The target is Gp002, a protein from Waedenswilvirus, and the sequence shown may be only one domain of it. The binder is a small designed protein of 68 residues. Structures and outcomes here are all computed, and no laboratory measurement stands behind any of them.

Target sequence: MLAFELTQVEIRTEFDFITLQLDLQIIQRKLTALNKQVDYCLIEHDKTGAAKVMRVIEEWQFTYEEQIVILNNLYGNI

The site is almost entirely helical. One stretch runs from F4 to K30 and a second from E58 to I70. Oily side chains dominate the surface, among them F4, I11, F15, I18, L22, I26, I27, W60, F62 and I70. Charges are scattered between them: E14, D16, D23, E58, E59 and E66 are acidic, while R12, R29 and K30 are basic. A binder therefore meets greasy ground with charged residues set around it.

Starting binder sequence: MSRREFFERRERRRERIREALEEQAIELVRSAVEEAKGIENREERIRFIKRTLSDFASDNYGRELDDL

The predicted pose of the binder on its target:
């Protein structure tokens, strides 16, 4: 009986965990695409374009690292 | 614009999407709980419910965030 309300708490927690894991996968895909863009810029000698994309990479890399910290702190691992 | 500001903006948007879907996820799981009543093993019931939630998240949350 109380298991149904406890199930709601478990559902919310599991949904948060699942969405964080999905977010990490999405960020990894974006970083892969951005690194390919940097490679393209460098091949074309587009220094301005390369610097712009590298700044975007720094933002996504920081976001990835923060999401890892959130995941580890909330769900019991290092 | 700093890396932390970038993260915080995106985190707020992520939370909005998650919150918008949370009630639907709860209702979906309630339906899954009814379907799972035929499953005697508690561990198997939990797995069924978690899979239902995982499929919902992939279909709805992942799509919304990927479109950013």
């Amino acid at each position: 009986m109380l298991a149904f309300e406890l199930t709601q708490v478990e559902i919310r927690t599991e949904f948060d965990f699942i969405t964080l894991q999905l977010d990490l996968q999405i960020i990894q895909r974006k970083l892969t695409a951005l690194n390919k863009q940097v490679d393209y810029c460098l091949i074309e000698h587009d220094k301005t374009g390369a610097a712009k994309v590298m700044r975007v990479i720094e933002e996504w890399q920081f976001t990835y690292e923060e999401q890892i910290v959130i995941l580890n702190n909330l769900y019991g691992n290092i | 614009m700093s890396r932390r500001e970038f993260f915080e903006r995106r985190e707020r948007r992520r939370e909005r999407i998650r919150e918008a879907l949370e009630e639907q996820a709860i209702e979906l799981v309630r339906s899954a709980v009814e379907e799972a009543k035929g499953i005697e093993n508690r561990e198997e019931r939990i797995r069924f419910i978690k899979r239902t939630l995982s499929d919902f998240a992939s279909d709805n949350y992942g799509r919304e965030l990927d479109d950013l």

The binder lays two helices on this site. Helix 1 carries F6, F7, R10, L21, I26 and V29, among others, and helix 2 carries L53, F56, A57, Y61 and L65. Each mutant below is compared with the incumbent, the best design so far, which at first is this starting sequence.

The first mutant is I26→A + L65→H. In this variant, recognition of the target is predicted to be poorer than in the incumbent, which stays in place. Binder I26, on helix 1, rests on target Q8 and I11, and alanine keeps only a faint touch on I11. Binder L65, on helix 2, covers target D23 and I26; histidine still lies on I26 and gains a hydrogen bond to D23. The likely reason for the loss is the oily surface given up at position 26, though the two changes are not separated.

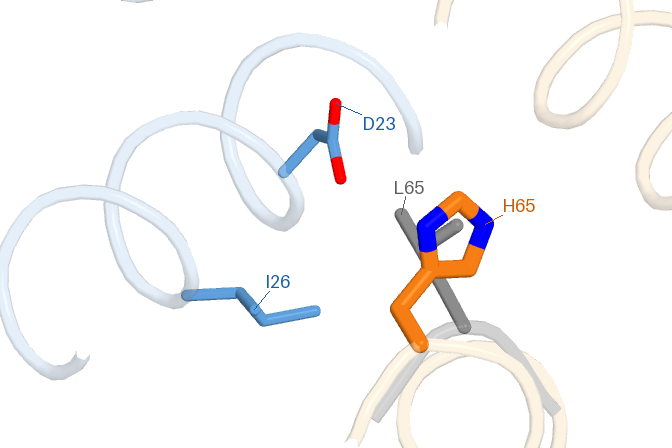
Close-up of the L65→H change, with the old side chain in gray, the new one in orange and target residues D23 and I26 in blue. Only one of the repeated predictions is pictured each time, with dashes for its possible hydrogen bonds; some don't hold up in repeat predictions, and the text doesn't count them.

Next comes R4→E + F56→I. Predicted binding after this pair is far weaker, and the incumbent stays. In the incumbent, binder R4 lies against target F62 and binder F56 covers target F15. The model finds no dependable placement for the mutant, so its new contacts cannot be read. One plausible reason is charge: glutamate puts a negative group near an acidic part of the target, where arginine had a positive one. The loss of an aromatic ring at position 56 may matter as well.

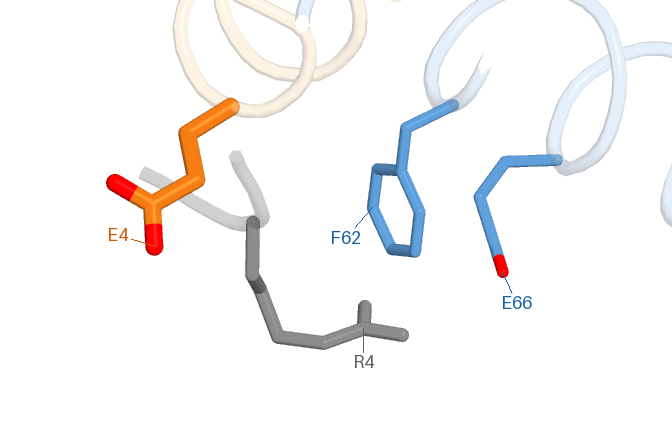
Close-up of the R4→E change, laid onto the earlier design's pose, with target residues F62 and E66.

The third mutant, S54→G + Y61→H, changes helix 2 twice. For this variant, predicted affinity relative to the incumbent falls steeply, so nothing is carried forward. Binder S54 only grazes target I18, while binder Y61 lies across target T19 and L22. Again the mutant has no reliable pose. Glycine tends to loosen helices, and histidine is smaller and more polar than tyrosine; either could contribute, and the pair does not say which does.

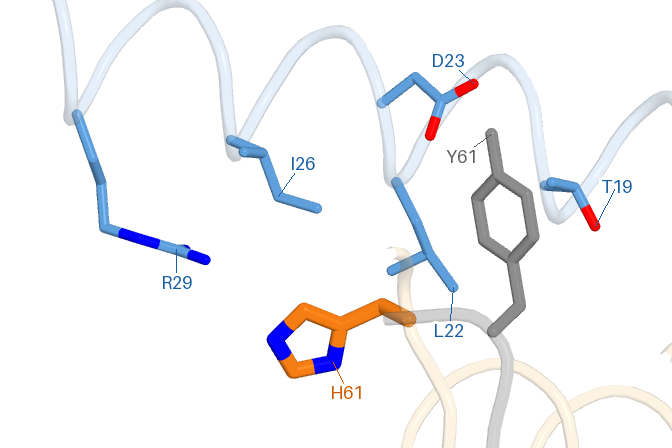
Close-up of the Y61→H change, with target residues T19, L22, D23, I26 and R29.

The fourth mutant is L21→I + V29→Q, both on helix 1. In silico, the pair should lower affinity for the target by a large margin, and the incumbent is kept. Binder L21 sits on target F15 and binder V29 on target I11, both oily contacts. No trustworthy arrangement of the mutant is available. The simplest inference is that glutamine's polar end suits the greasy surface of I11 poorly, while the leucine-to-isoleucine change is a subtler one of shape.

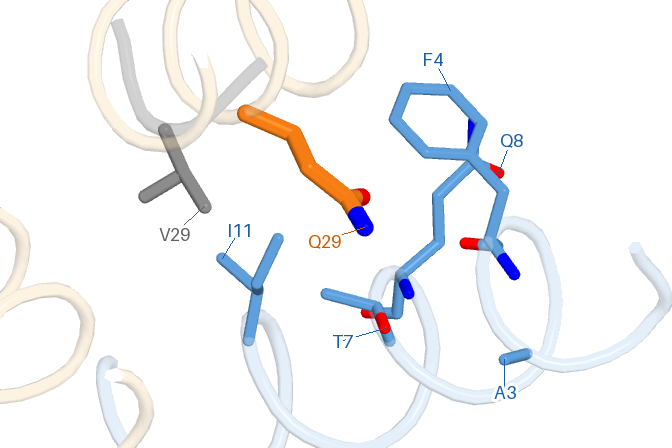
Close-up of the V29→Q change, laid onto the earlier design's pose, with target residues A3, F4, T7, Q8 and I11.

R10→I + R30→E follows. In this variant, recognition of the target is predicted to equal that of the incumbent, which is retained. Binder R10 forms a salt bridge with target D23 and lies on I27 and W60. Isoleucine gives up the salt bridge but lies on W60 and T63, and binder Y61 now makes a hydrogen bond to D23. Binder R30 merely brushes target Q8, and glutamate makes no steady contact there. Perhaps the oily contact and the new bond from Y61 offset the lost charge pair.

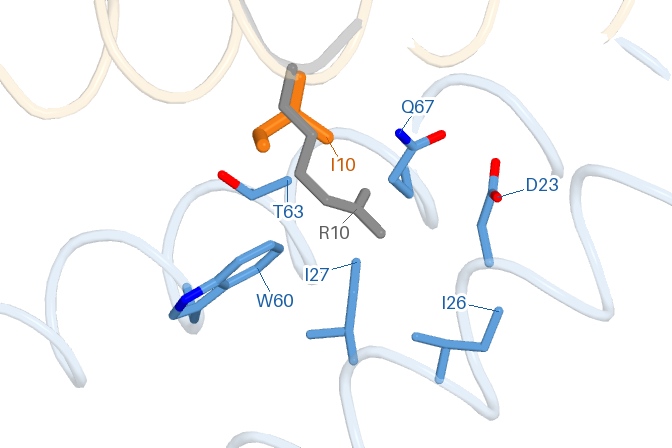
Close-up of the R10→I change, with target residues D23, I26, I27, W60, T63 and Q67.

The next mutant, F7→I + Y61→R, touches both helices. Predicted binding after these changes is much weaker, and the incumbent stands. Binder F7 is surrounded by target F62, T63, E66 and I70, and binder Y61 covers T19 and L22. The mutant's position on the target cannot be modelled with confidence. Both changes remove an aromatic ring from an oily contact, which is a reasonable explanation, although neither is tested alone.

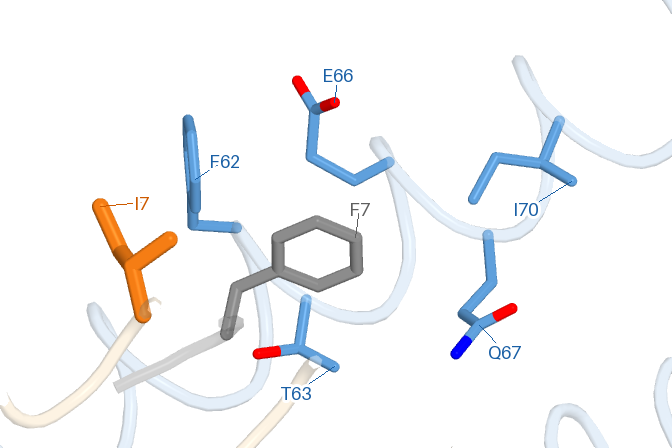
Close-up of the F7→I change, laid onto the earlier design's pose, with target residues F62, T63, E66, Q67 and I70.

In R3→M + Y61→H, the histidine returns with a different partner. For this variant, predicted affinity relative to the incumbent drops sharply, and the incumbent remains. Binder R3 lies on target E58, E59 and F62, so methionine removes a positive charge from beside two acids. Binder Y61 once more loses its larger ring over T19 and L22. With no settled pose to inspect, the loss of charge and the loss of the tyrosine are both candidates.

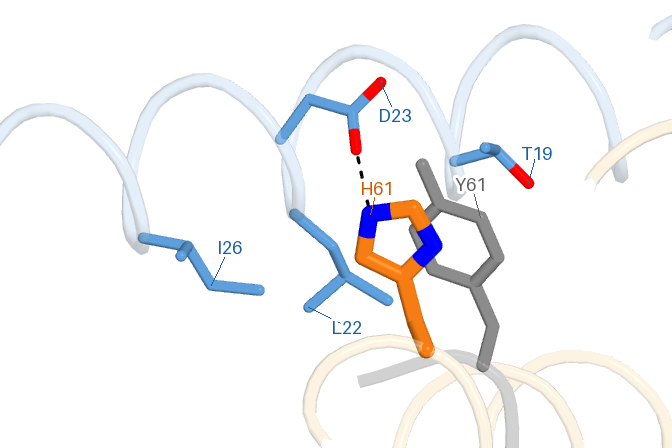
Close-up of the Y61→H change, with target residues T19, L22, D23 and I26.

The mutant R10→F + R18→L replaces two arginines on helix 1. In silico, it should raise affinity for the target, and it becomes the new incumbent. At position 10 the salt bridge to target D23 goes, but phenylalanine lies against D23, W60, T63 and Q67. At position 18, arginine's salt bridge with D16 is traded for leucine's contact with F15 and T19. Elsewhere, binder Y61 gains a hydrogen bond to D23 and binder R14 one to T19. A broad aromatic ring beside W60 probably helps, but the gain belongs to the pair.

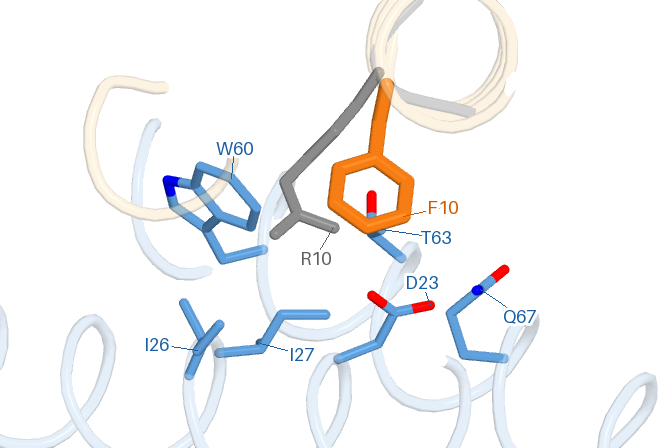
Close-up of the R10→F change, with target residues D23, I26, I27, W60, T63 and Q67.

Both F10 and L18 are now carried forward. On that background comes R3→M + F56→L. In this variant, recognition of the target is predicted to be far poorer than in the incumbent, which holds its place. Methionine at position 3 keeps the contacts with target E58, E59 and F62. Leucine at position 56 hardly reaches F15, and binder L21 and A25 lose their contacts with that same residue. The smaller, non-aromatic side chain at 56 seems the likelier source of trouble, although methionine also gives up a charge beside two acids.

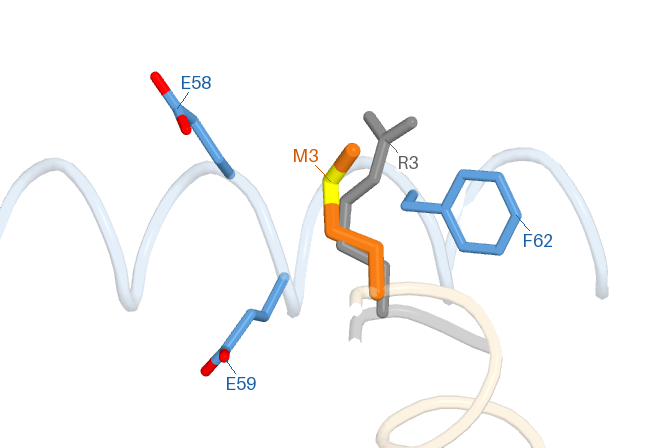
Close-up of the R3→M change, with target residues E58, E59 and F62.

F6→Q + F7→G strips two neighbouring rings from helix 1. Predicted binding after the pair is much weaker, and the incumbent is unchanged. Glutamine at position 6 still lies on target E59 and W60, but glycine at position 7 has no side chain to cover F62 and E66 and scarcely meets T63. Binder R4 also loses F62, and the salt bridge between binder D66 and target K30 disappears. Lost oily, aromatic surface is a fair inference, most visibly at position 7.

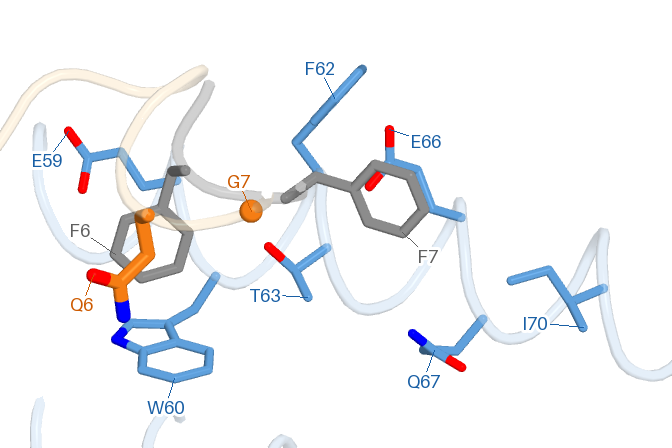
Close-up of the F6→Q and F7→G changes, with target residues E59, W60, F62, T63, E66, Q67 and I70.

A gentler mutant follows, E11→Q + R45→Q. For this variant, predicted affinity relative to the incumbent stays level, so the incumbent is kept. Binder E11 has a hydrogen bond to target Q67, and glutamine, close in size and also polar, keeps one. Binder R45 has no steady contact in the incumbent, while its glutamine replacement rests on target F4. The preserved bond fits the flat result, and the extra contact brings no visible benefit.

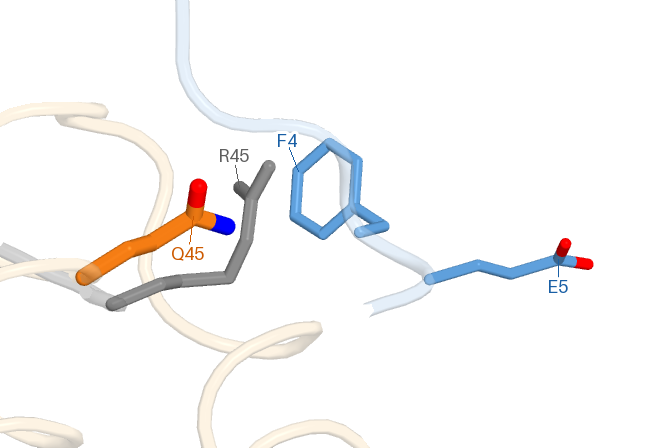
Close-up of the R45→Q change, with target residues F4 and E5.

Now L18→S + L68→Q puts polar side chains where leucines stood. In silico, this should raise affinity for the target, and the mutant takes over as incumbent. The direct contacts do not explain why: serine only skims target F15 and D16, and glutamine barely meets K30 and W60, where L68 had lain firmly on W60. Gains appear elsewhere, with binder R14 on D23, E22 on R12 and D66 on I26. Perhaps polar side chains suit these lightly covered spots better than leucine, but that is a guess about a pair.

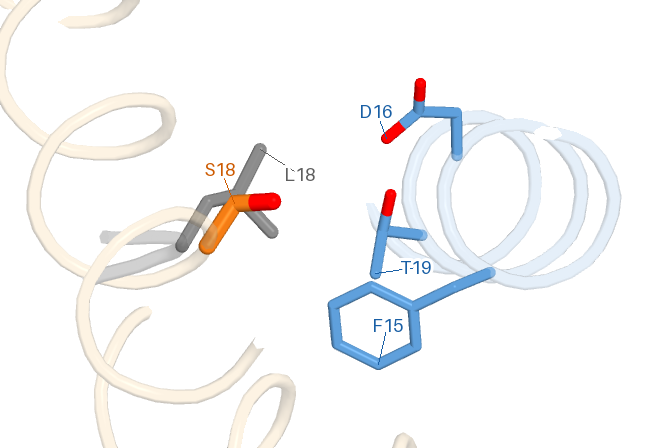
Close-up of the L18→S change, with target residues F15, D16 and T19.

S18 and Q68 now join F10. The next mutant trims helix 2 with L53→V + F56→L. In this variant, recognition of the target is predicted to be far poorer than in the incumbent, which stays. Binder L53 lies on target E14, F15 and I18, and binder F56 shares F15. Both replacements are smaller, and the mutant has no believable pose. Reduced cover over F15 is the likely common cause.

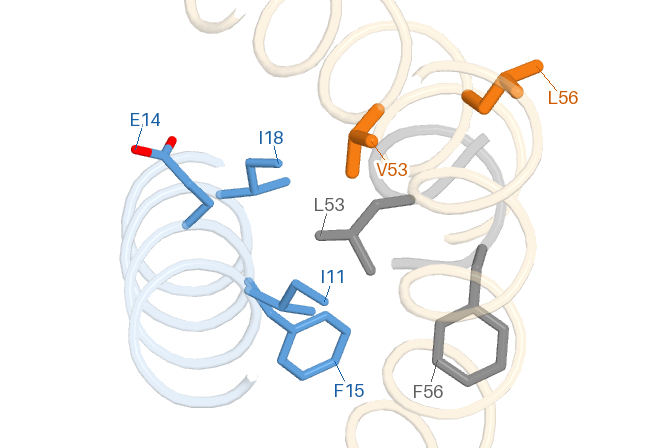
Close-up of the L53→V and F56→L changes, with target residues I11, E14, F15 and I18.

F6→V + Y61→A removes one ring from each helix. Predicted binding after it is far weaker, and the incumbent stays. Binder F6 had covered target E59 and W60; binder Y61 had covered T19, L22 and D23 and made a hydrogen bond to D23. Alanine can do neither of Y61's jobs, and valine offers less surface than phenylalanine. The model cannot place this mutant reliably, so the loss cannot be divided between them.

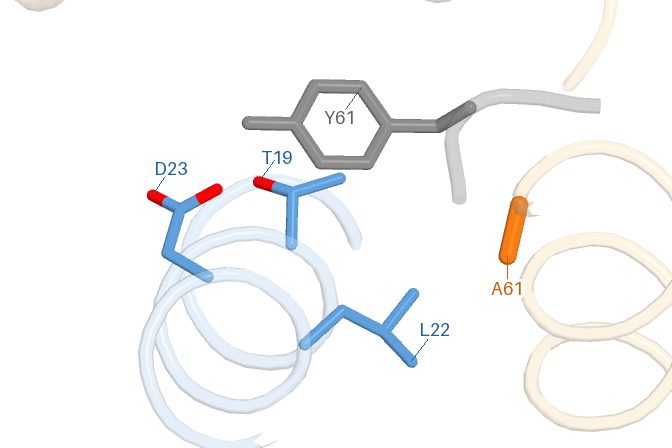
Close-up of the Y61→A change, laid onto the earlier design's pose, with target residues T19, L22 and D23.

With F6→W + E22→A, position 6 keeps an aromatic ring. For this variant, predicted affinity relative to the incumbent is level, and the incumbent is retained. Tryptophan still lies on target E59 and W60. At position 22, alanine loses the salt bridge with target R12 but keeps touching it, while binder E19 forms a salt bridge with R12 instead. That replacement charge pair may explain why losing E22 costs so little.

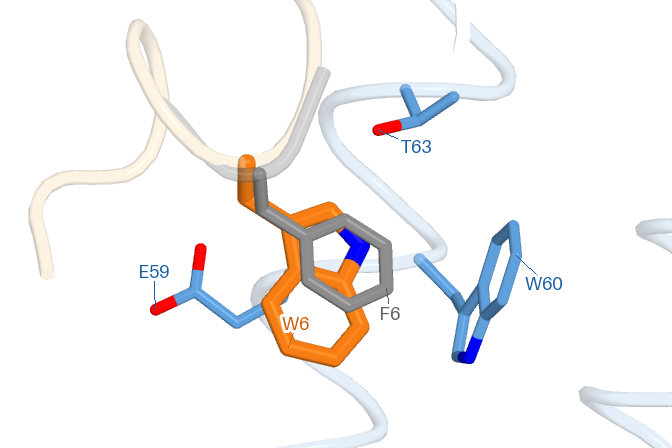
Close-up of the F6→W change, with target residues E59, W60 and T63.

Position 22 changes again in E22→V + L53→M. In silico, the pair should not alter affinity for the target, so the incumbent holds. Valine touches R12 without a salt bridge, and E19 once more supplies one. Methionine at position 53 keeps leucine's contacts with target E14, F15 and I18. It is similarly long and oily, which plausibly lets it stand in.

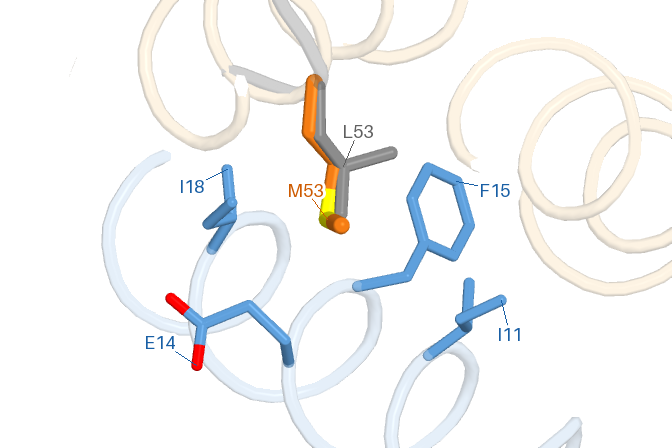
Close-up of the L53→M change, with target residues I11, E14, F15 and I18.

L53→R + S58→Y tries a charge and a large ring on helix 2. In this variant, recognition of the target is predicted to be far poorer than in the incumbent, which remains. Arginine might have been drawn to target E14, but position 53 also faces F15 and I18, where a charge is poorly suited. Binder S58 just grazes target L22, and tyrosine is much bulkier. Without a dependable pose, the charge and the bulk both remain suspects.

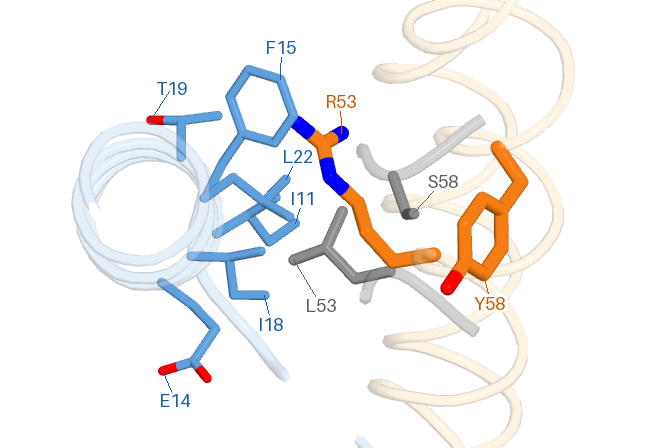
Close-up of the L53→R and S58→Y changes, laid onto the earlier design's pose, with target residues I11, E14, F15, I18, T19 and L22.

The mutant F10→H + I26→F returns to two helix 1 positions. Predicted binding after it is much weaker, and the incumbent is kept. Histidine makes a hydrogen bond to target D23 and still touches W60 and T63, but it loses I27 and Q67. Phenylalanine at position 26 keeps the contacts with Q8 and I11. These contacts do not account for so large a fall; histidine's smaller, more polar ring may be part of it.

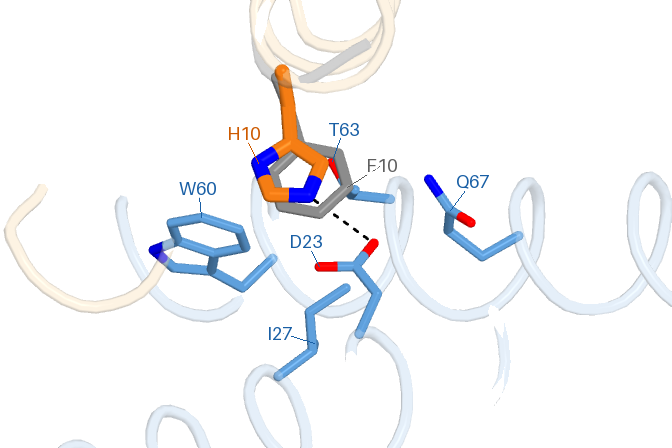
Close-up of the F10→H change, with target residues D23, I27, W60, T63 and Q67.

Last is F6→I + Q68→W. For this variant, predicted affinity relative to the incumbent falls heavily, and nothing is carried forward. Isoleucine takes the aromatic ring away from target E59 and W60, while tryptophan puts a large oily group at a loop position that only brushes K30 and W60. The mutant has no well-defined pose. The missing ring at position 6 is a reasonable suspect, with the new tryptophan not ruled out.

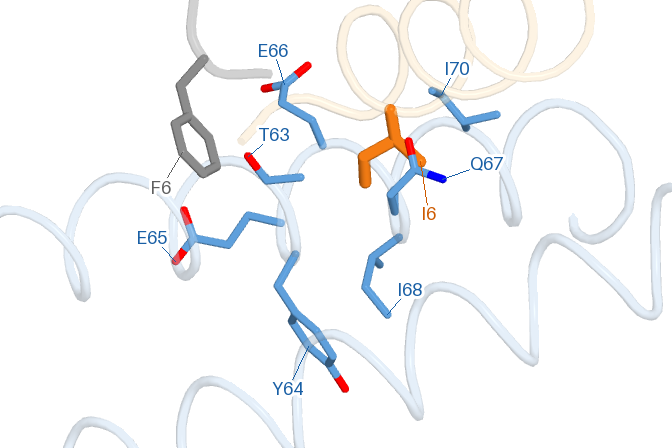
Close-up of the F6→I change, laid onto the earlier design's pose, with target residues T63, Y64, E65, E66, Q67, I68 and I70.

The overall best is therefore the starting design with R10→F, R18→S and L68→Q, and its predicted affinity is far higher than the starting design's.

Final binder sequence: MSRREFFERFERRRERISEALEEQAIELVRSAVEEAKGIENREERIRFIKRTLSDFASDNYGRELDDQ

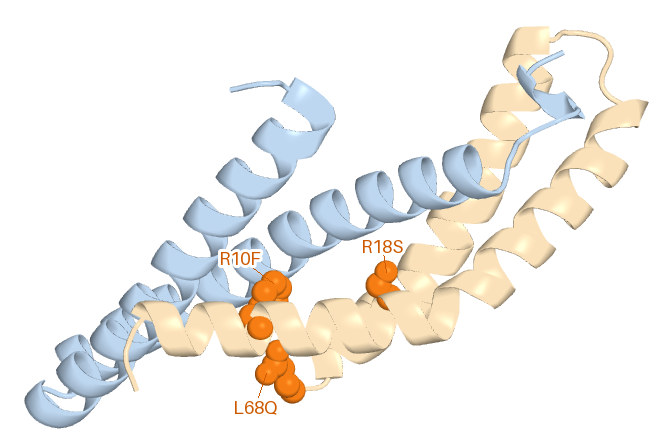
The whole final complex, with the target in pale blue, the binder in pale orange and the side chains that differ from the start as orange spheres.

What the predictions favor is a binder with aromatic rings at a few key places. Position 6 wants a ring over target W60: phenylalanine and tryptophan serve, while mutants with glutamine, valine or isoleucine there all fall far behind. Position 7 appears to want phenylalanine among F62, T63, E66 and I70. Position 10 does best with phenylalanine beside W60; isoleucine merely holds level with the original arginine, and histidine appears in a much weaker mutant. Position 61 favors tyrosine, which covers T19 and L22 and can bond to D23.

The ground around target F15 wants snug, oily cover. Phenylalanine is the safest choice at position 56, and a long, flexible oily side chain, leucine or methionine, at position 53. L21, I26 and V29 also look worth keeping, although each was changed only alongside something else.

Charge matters more selectively. Keeping R3 and R4 near the acids E58, E59 and E66 is prudent, while E22 seems replaceable when E19 can reach R12. Polar side chains are welcome at positions 18 and 68, where contact is light. The things to avoid are shrinking the aromatic residues, placing polar or charged groups against F15 or I11, and assuming that a new hydrogen bond will repay lost oily surface. Because the changes came in pairs, most of these lessons are strong hints rather than isolated effects.